Changing an antibody interface against a DUF7660 protein

The target is a bacterial DUF7660 domain-containing protein: MDLHEQLAEVMDATTFLAFVHALAADKRANNAWENTNVEAFLDAAIAWAEVSEFGIRQGLSPSNPWAQFATFLYCGKIYE

The starting binder is an antibody Fv, numbered sequentially along each chain: VH: QVQLVESGGGVVQPGRSLRLSCAASGFSLSHTDTHWVRQAPGKGLEWVAIIFLLGGSTYYADSVKGRFTISRDNSKNTLHLQMNSLRAEDTAIYYCARLKPHPGESGTHHYLGVWGQGTTVTVSS VL: QSVLTQPPSVSEAPRQRVTISCSGSSSNSDIKSINWYQQFPGKAPKLLIYYHDKRASGVSDRFSGSKSGTSASLAISGLQSEDEAYYYCAAFDISEGRTVFGGGTKLTVL

This is the structural model for those sequences.
Amino acid sequence: MDLHEQLAEVMDATTFLAFVHALAADKRANNAWENTNVEAFLDAAIAWAEVSEFGIRQGLSPSNPWAQFATFLYCGKIYE
Amino acid sequence: QVQLVESGGGVVQPGRSLRLSCAASGFSLSHTDTHWVRQAPGKGLEWVAIIFLLGGSTYYADSVKGRFTISRDNSKNTLHLQMNSLRAEDTAIYYCARLKPHPGESGTHHYLGVWGQGTTVTVSS
Amino acid sequence: QSVLTQPPSVSEAPRQRVTISCSGSSSNSDIKSINWYQQFPGKAPKLLIYYHDKRASGVSDRFSGSKSGTSASLAISGLQSEDEAYYYCAAFDISEGRTVFGGGTKLTVL
């Protein structure tokens, strides 16, 4: 299951942690990341959160903060 | 080589429809936010629509709301603008443009870093 | 409707310096940085300056940007005939999810 598919399944602490394990493994495997250092990663995650009202403007539910947090980290990898 | 290329423009009568496409290469549209921007003959730049990274989120200029639909096909890395009920005032060159974030001291700022060359839409009887 | 105001035109002699202003209105509270785009007739806009004063890749150091309060300026030194174009200031409005463009300034090199 790829990161994007696994992201869609995040709903609690268990599925969140499983996603973050997959994200970390993705980085160790040298898969292509848009943001390749800690500062760039954090900047991208912050940028997405600010423009999207932490995902709410982009369709995430405030009743699932785990999906918001997981998407935040995913955007640290990919948002540019 | 980051690039955006628009297509699908043409001459149509008022009330008709057109579908514009924007093909992206060198980056993924699913990793970024993207605009359509237009420019009527002899006029300035006018924002038309945005599709955000999570593609269910779209915003439109009041002048096109309800008539135009922006969408993205991630498998083809292509942005679309469906333009219905076209009016003479929709006559313009239509550009797609990539919105990029830039960190700032008081928060994130954004700019249009990559533009296509545009496709011309003419609405006349 | 523009929340960013530019003069419609400016002109100056070759090798001189010109400044193009861009002013925000009080309704621009969420607009915090100004970008500048150059557009030659018949061509697409091209990014010149982002985040007030940062030059895009390949842009000559004859182009510079600055900010003072809610106003921004694009300065072009050593004017050349090749600089004749339209210049747009713009900002992304996060609260509305859109880019706001100024009306554009036509630069004429006399």
């Amino acid at each position: 299951m790829d990161l994007h598919e696994q992201l869609a399944e995040v709903m609690d602490a268990t599925t969140f942690l499983a996603f973050v394990h997959a994200l970390a493994a993705d980085k160790r495997a040298n898969n292509a990341w848009e943001n390749t250092n800690v500062e760039a990663f954090l900047d991208a995650a912050i940028a997405w959160a600010e423009v999207s009202e932490f995902g709410i403007r982009q369709g995430l539910s405030p009743s699932n903060p785990w999906a918001q947090f997981a998407t935040f980290l995913y955007c640290g990898k990919i948002y540019e | 080589q980051v690039q955006l290329v628009e297509s699908g423009g043409g001459v149509v009568q008022p009330g008709r429809s057109l579908r514009l496409s924007c093909a992206a290469s060198g980056f993924s549209l699913s990793h970024t936010d993207t605009h359509w921007v237009r420019q009527a003959p002899g006029k300035g730049l006018e924002w038309v629509a945005i599709i955000f990274l999570l593609g269910g989120s779209t915003y439109y200029a009041d002048s096109v709301k309800g008539r135009f639909t922006i969408s993205r096909d991630n498998s083809k890395n292509t942005l679309h603008l469906q333009m219905n009920s076209l009016r003479a005032e929709d006559t313009a060159i239509y550009y797609c443009a990539r919105l990029k974030p830039h960190p700032g001291e008081s928060g994130t700022h954004h700019y249009l870093g990559v533009w296509g060359q545009g496709t011309t839409v003419t609405v006349s009887s | 409707q523009s929340v960013l105001t530019q003069p419609p035109s400016v002109s100056e002699a070759p090798r001189q310096r010109v400044t193009i202003s861009c002013s925000g209105s009080s309704s621009n509270s969420d607009i915090k940085s100004i970008n500048w785009y150059q557009q030659f007739p018949g061509k697409a806009p091209k990014l010149l300056i982002y985040y007030h004063d940062k030059r895009a890749s390949g842009v000559s150091d004859r182009f510079s940007g600055s900010k003072s309060g809610t106003s921004a300026s694009l300065a072009i030194s050593g004017l050349q005939s090749e600089d004749e174009a339209y210049y747009y200031c713009a900002a992304f409005d996060i609260s509305e999810g859109r880019t706001v463009f100024g009306g554009g300034t036509k630069l004429t090199v006399l």

All structures and binding outcomes here are computed, not measured.

The first variant combines H:H110Y in the heavy chain with L:G97S in the light chain. H:H110 rests against V51 (target residues carry no prefix), while L:G97 has no stable contact. With the binder so altered, its predicted grip is tightened. The tyrosine keeps the packing and hydrogen bonds to the backbone of A47 and V51, and the serine bonds to R57. Either may help by supplying a missing polar partner. Both enter the baseline, the best design so far, on which the next variant is built.

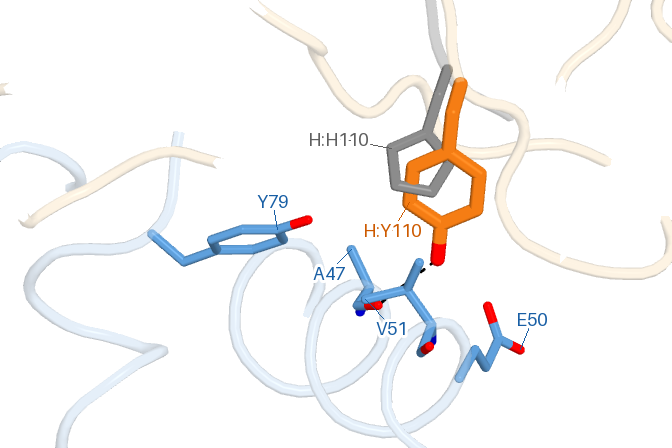
H:H110Y near A47, E50, V51 and Y79, with the old side chain gray, the new one orange and target residues blue. Here and below, any dashes link polar atoms that lie close in one sampled model; a bond that most other predictions lack is treated as absent in the text.

Next come H:Y59W and L:E96K. The tyrosine hydrogen bonds to the backbone of R57, a residue the glutamate only grazes. According to the structural model, the pair leaves binding essentially unaffected. Neither replacement holds a contact, which suggests that these links to R57 are dispensable. The baseline stands.

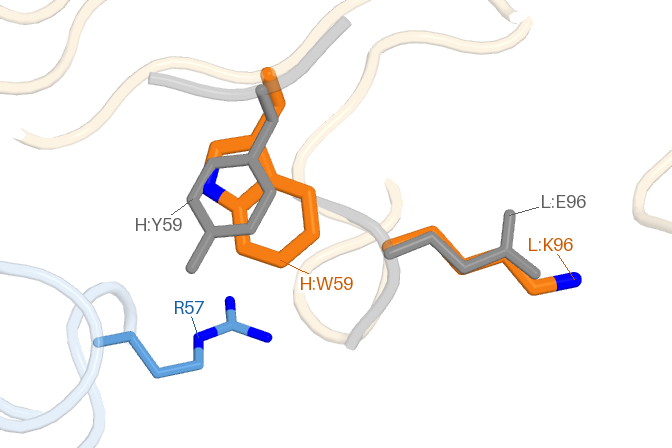
H:Y59W and L:E96K near R57.

Another variant joins H:T32L, H:L54D, H:R98N and H:T108I. In the baseline, H:T32 touches E80, H:R98 forms a salt bridge with it, H:L54 lies against Q58 and L60, and H:T108 touches A47 and hydrogen bonds to E50. If we introduce all four, we see far looser predicted binding, and they are dropped. The model cannot place this variant reliably, so its contacts are unknown. Depriving two target carboxylates of polar partners and putting a charge beside L60 are plausible causes.

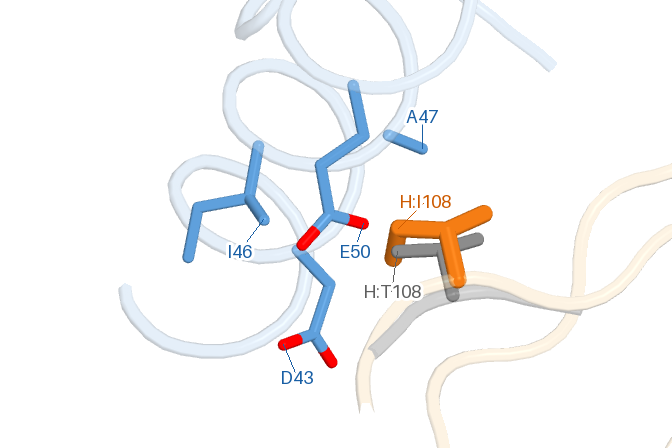
H:T108I, overlaid on the baseline pose, near D43, I46, A47 and E50.

H:Y59E and H:Y110D replace two tyrosines that bond to target backbone, the first at R57 and the second at A47 and V51. Introduced into this binder, they are a large setback for modelled binding and are not kept. The glutamate has no lasting contact, the aspartate scarcely reaches V51, and L:F92 loses V51 too. A short carboxylate probably suits this site poorly, since it can neither cover a valine nor donate a hydrogen bond.

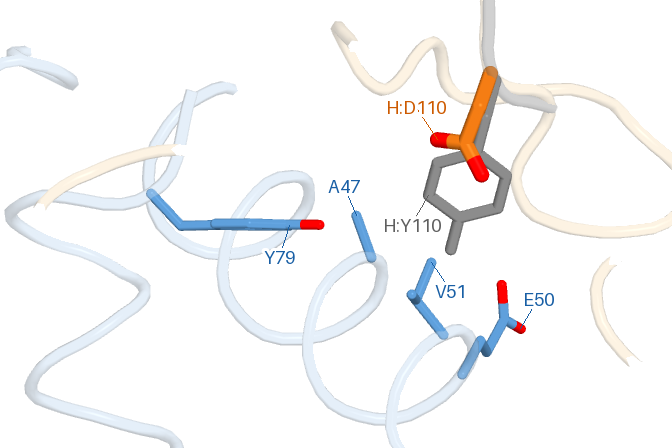
H:Y110D near A47, E50, V51 and Y79.

The next set is H:S57A, H:L99M, H:P101F and H:P103R. H:S57 bonds to the R57 backbone and touches Q58, H:L99 grazes E80, H:P101 covers A47, Y79 and E80, and H:P103 meets D43. The set is expected to improve binding and joins the baseline. The phenylalanine extends the packing to D43 and A44, while the arginine lies along I46 and forms a salt bridge with D43. Broader coverage and matched charge probably outweigh the hydrogen bonds lost from the serine and the H:T108 backbone.

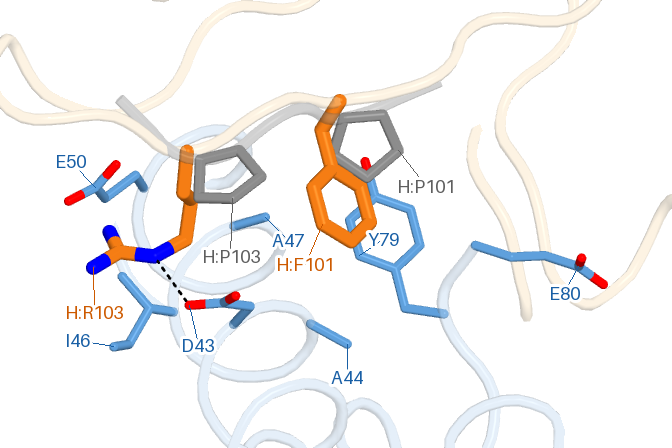
H:P101F and H:P103R near D43, A44, I46, A47, Y79 and E80.

The binder is then altered by H:T34I, at a position without stable contact, and H:Y110F, where tyrosine both covers and bonds to A47 and V51. Its computed grip is thereby loosened, and the baseline stays. Phenylalanine preserves the packing but not the backbone hydrogen bonds. The missing hydroxyl is the likely cause, though an indirect effect of H:T34I cannot be excluded.

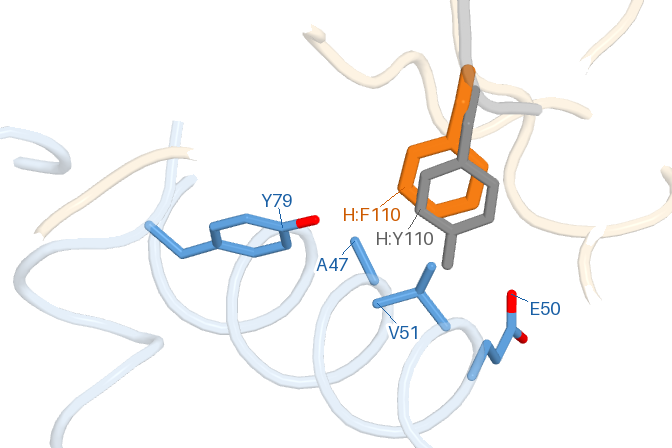
H:Y110F near A47, E50, V51 and Y79.

H:Y110W changes the same tyrosine, alongside H:S28E, H:L53V and L:I94R. H:S28 brushes E80, H:L53 rests on Y79, and L:I94 touches V51 and bonds to R57 through its backbone. According to the model, binding is about the same, so none is adopted. Tryptophan trades the backbone bonds for a bond to Y79 and packing against E50, the arginine pairs with E50, and the valine still reaches Y79. Gains may offset losses.

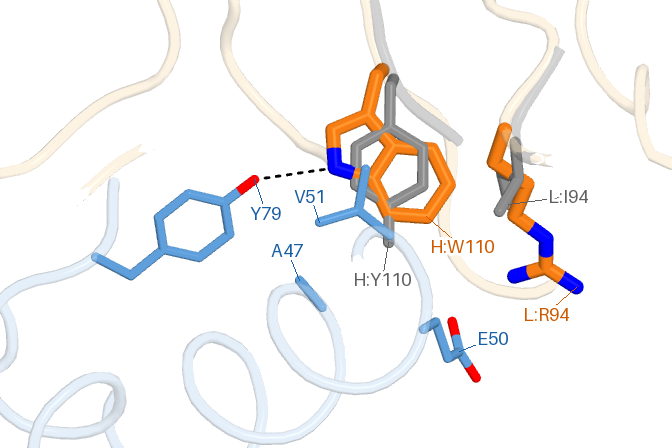
H:Y110W and L:I94R near A47, E50, V51 and Y79.

H:T32R, H:G55R, H:G104E and H:H109S follow. Of the old residues, only H:T32 has a stable contact, a hydrogen bond to the E80 backbone. If we introduce these changes, we see tighter predicted binding, and all are carried forward. H:R32 forms salt bridges with E34 and E80 and bonds to the I78 backbone. H:R55 lies on L60 and bonds to T71, while H:H31 shifts from E34 to Y74. The long arginines probably supply the gain, as the other two positions still have no steady partner.

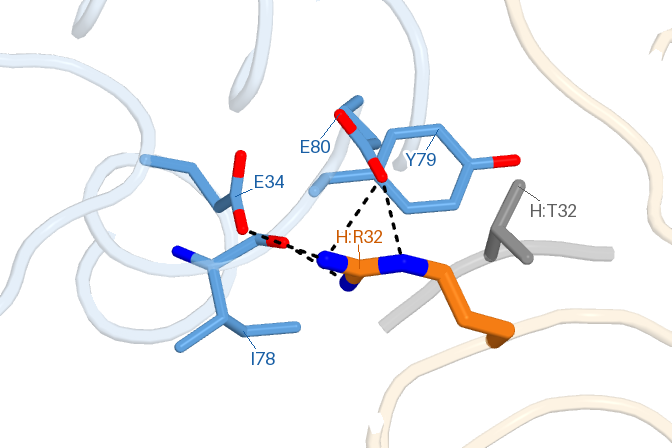
H:T32R near E34, I78, Y79 and E80.

The next variant carries H:Y59F, H:Y110K, L:I94V and L:E96L. H:Y110 holds A47 and V51, H:Y59 and L:I94 hydrogen bond with R57, and L:E96 skims it. In this binder the combination is a predicted setback and is discarded. The lysine touches V51 and bonds to Y79, but the tyrosine's backbone bonds disappear, as do several bonds to R57 and that of H:D33 to Y79. The cost may be spread across these losses.

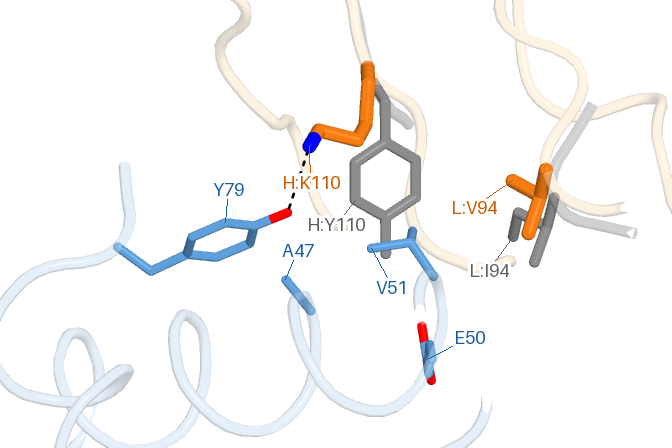
H:Y110K and L:I94V near A47, E50, V51 and Y79.

H:L53G removes a side chain resting on Y79, while L:I94T, L:S95L and L:S97H replace residues that hydrogen bond to R57. Together they are expected to weaken binding greatly, so the baseline is retained. The glycine and the new leucine hold no contact, the threonine keeps only V51, and the histidine merely leans on R57. Uncovering Y79 while stripping R57 of polar partners probably weakens two regions at once.

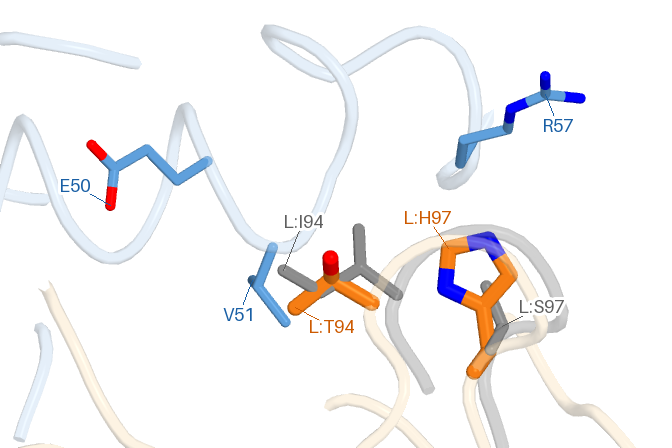
L:I94T and L:S97H near E50, V51 and R57.

The binder is next altered by H:L53D, again beside Y79, and H:R103S, where arginine touches I46 and now pairs with both D43 and E50. Its modelled grip is much loosened, and neither change is kept. Aspartate still meets Y79 and serine still meets D43, but the salt bridges and the I46 contact are gone. Both changes make the binder more negative, which likely suits this acidic surface badly.

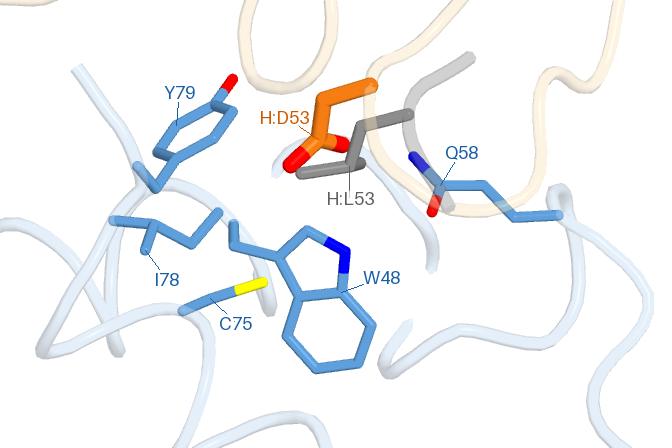
H:L53D near W48, Q58, C75, I78 and Y79.

Another set comprises H:S30Y, H:F52N, H:R55W and H:A57Q. H:S30 grazes the target's H4, H:F52 and H:A57 touch Q58, and H:R55 engages L60 and T71. According to the structural model, binding is little affected, and the baseline remains. The tyrosine settles against H4, and both Q58 contacts persist. The tryptophan covers the target's L7, L60 and T71, so added packing may compensate for lost hydrogen bonds to T71 and Y79.

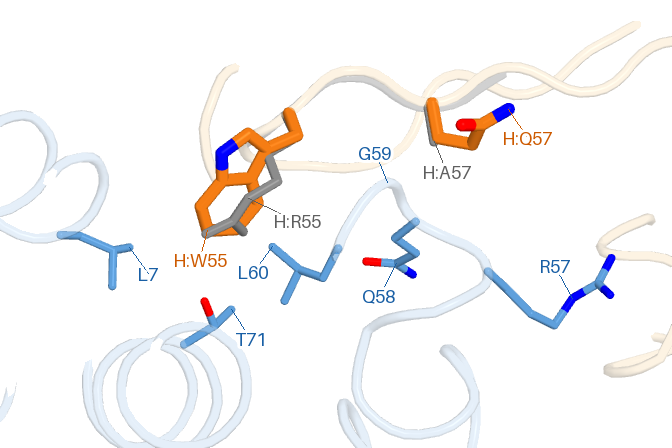
H:R55W and H:A57Q near target residues L7, Q58, L60 and T71.

H:S30H and H:F52T revisit the serine near H4 and the phenylalanine on Q58. If we introduce them, we see roughly steady predicted binding, and they are left out. The histidine gains contact with H4 as H:L54 loses it, and the threonine still touches Q58. That contact apparently needs no aromatic ring.

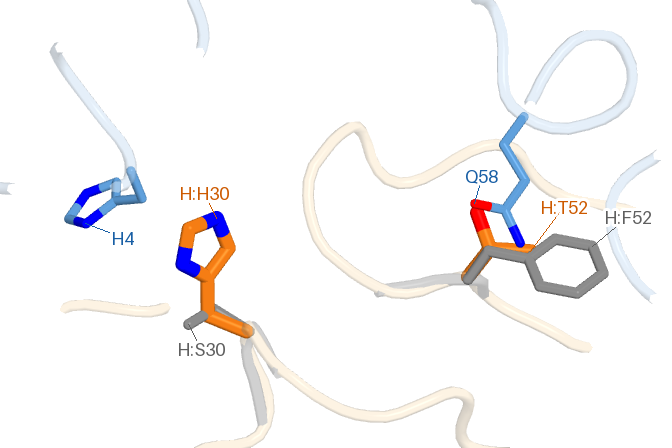
H:F52T and H:S30H near target residues H4 and Q58.

H:D33V and H:R55S replace the aspartate bonded to Y79 and the arginine spanning L60 and T71. Introduced here, they are a setback for computed binding and are not adopted. The valine hardly reaches Y79, the serine bonds to the Q58 backbone instead, and H:H31 leaves Y74. The same bonds to Y79 and T71 are lost without net cost in the variant containing H:R55W, so reduced coverage of L60 and Y74 may matter more.

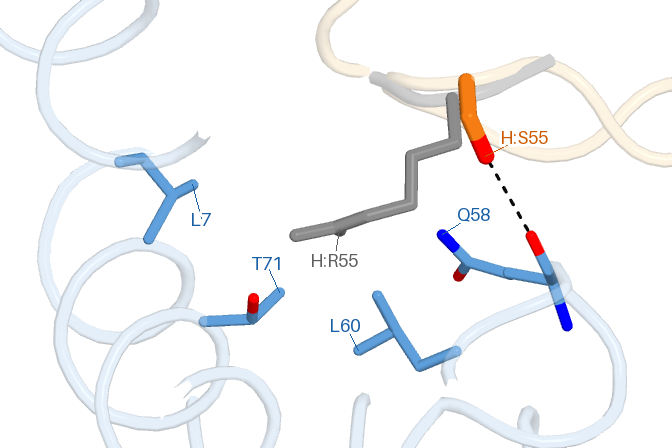
H:R55S near target residues L7, Q58, L60 and T71.

Next are H:R32T, H:M99I, H:Y110F and L:E96Q. The arginine bridges E34 and E80, the tyrosine holds A47 and V51, and the other two only brush the target. The set is expected to weaken binding sharply and is set aside. Threonine offers just a bond to the E80 backbone, phenylalanine again packs without bonding, and H:H31 loses Y74. Losing the salt bridges probably compounds the loss of the hydroxyl.

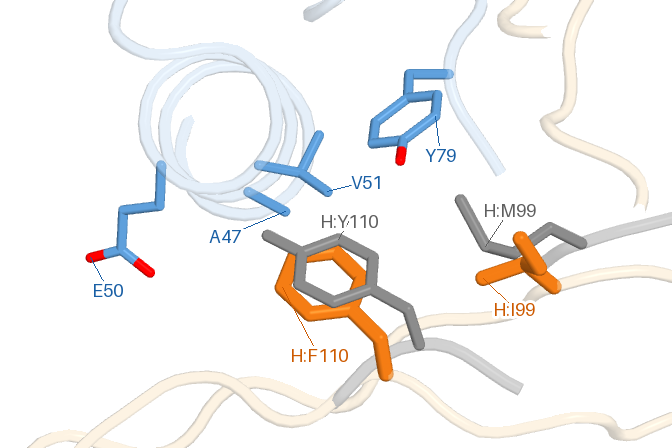
H:Y110F and H:M99I near A47, E50, V51 and Y79.

The binder is also altered by H:R55H, H:A57L, H:Y110T and L:I94P, at positions that contact, in turn, L60 and T71, Q58, A47 and V51, and V51 and R57. Its predicted grip is loosened, leaving the baseline in place. Each new residue retains some packing, but the hydrogen bonds these positions made are gone. Nonpolar contact alone seems not to replace them.

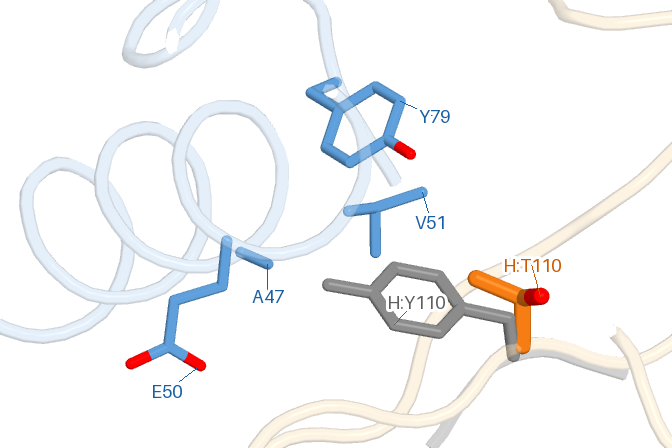
H:Y110T near A47, E50, V51 and Y79.

H:R32S, H:F52V, H:R103S and H:Y110L change the arginines paired with E34, E80, D43 and E50, the ring on Q58, and the tyrosine on A47 and V51. According to the model, they greatly decrease binding, and they are dropped. Valine keeps Q58 and leucine keeps V51, but the serines make little or no contact. The lost salt bridges and tyrosine hydrogen bonds are the likeliest explanation.

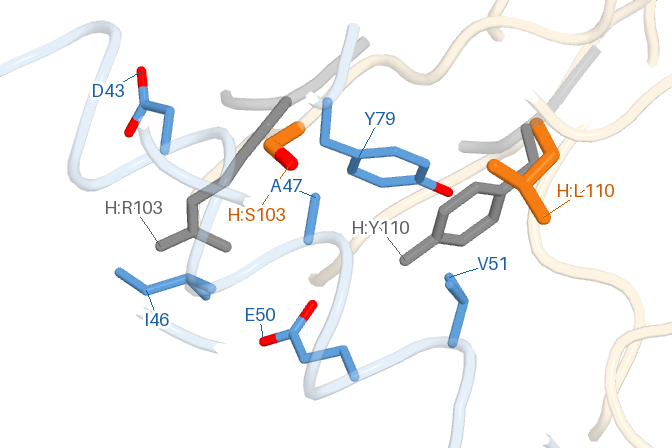
H:Y110L and H:R103S near D43, I46, A47, E50, V51 and Y79.

The best design overall carries H:T32R, H:G55R, H:S57A, H:L99M, H:P101F, H:P103R, H:G104E, H:H109S, H:H110Y and L:G97S. Its interface is confidently modelled, and it is predicted to bind far better than the starting antibody.

Its sequence is: VH: QVQLVESGGGVVQPGRSLRLSCAASGFSLSHRDTHWVRQAPGKGLEWVAIIFLLRGATYYADSVKGRFTISRDNSKNTLHLQMNSLRAEDTAIYYCARMKFHREESGTSYYLGVWGQGTTVTVSS VL: QSVLTQPPSVSEAPRQRVTISCSGSSSNSDIKSINWYQQFPGKAPKLLIYYHDKRASGVSDRFSGSKSGTSASLAISGLQSEDEAYYYCAAFDISESRTVFGGGTKLTVL

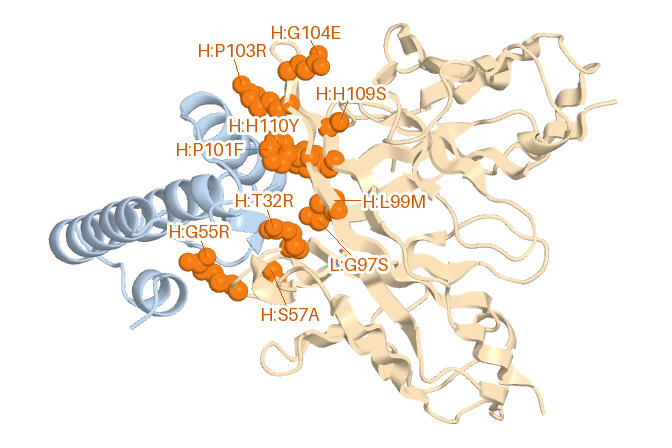
The whole final complex, with the target pale blue, the binder pale orange and side chains that differ from the start as orange spheres.

The predictions favor a binder that meets this target's acidic residues with long, positive side chains: H:R32 between E34 and E80, H:R98 at E80, and H:R103 between D43 and E50. They also favor covering the adjoining nonpolar surface, with H:F101 over A44, A47 and Y79 and an aliphatic residue such as H:L53 against Y79. At A47 and V51 they prefer a large ring that can donate a hydrogen bond, as H:Y110 does, with tryptophan tolerated in one combination. A large residue such as H:R55 suits L60 and T71, while the small, polar L:S95 and L:S97 supply hydrogen bonds to R57. H:S30 and H:F52 appear more permissive.

Because the changes come in groups, these individual roles remain inferences. Taken together, the predictions argue against shortening the arginines, substituting acidic residues where the binder covers V51 or Y79, and replacing H:Y110 with a side chain that lacks either its ring or its ability to donate a hydrogen bond.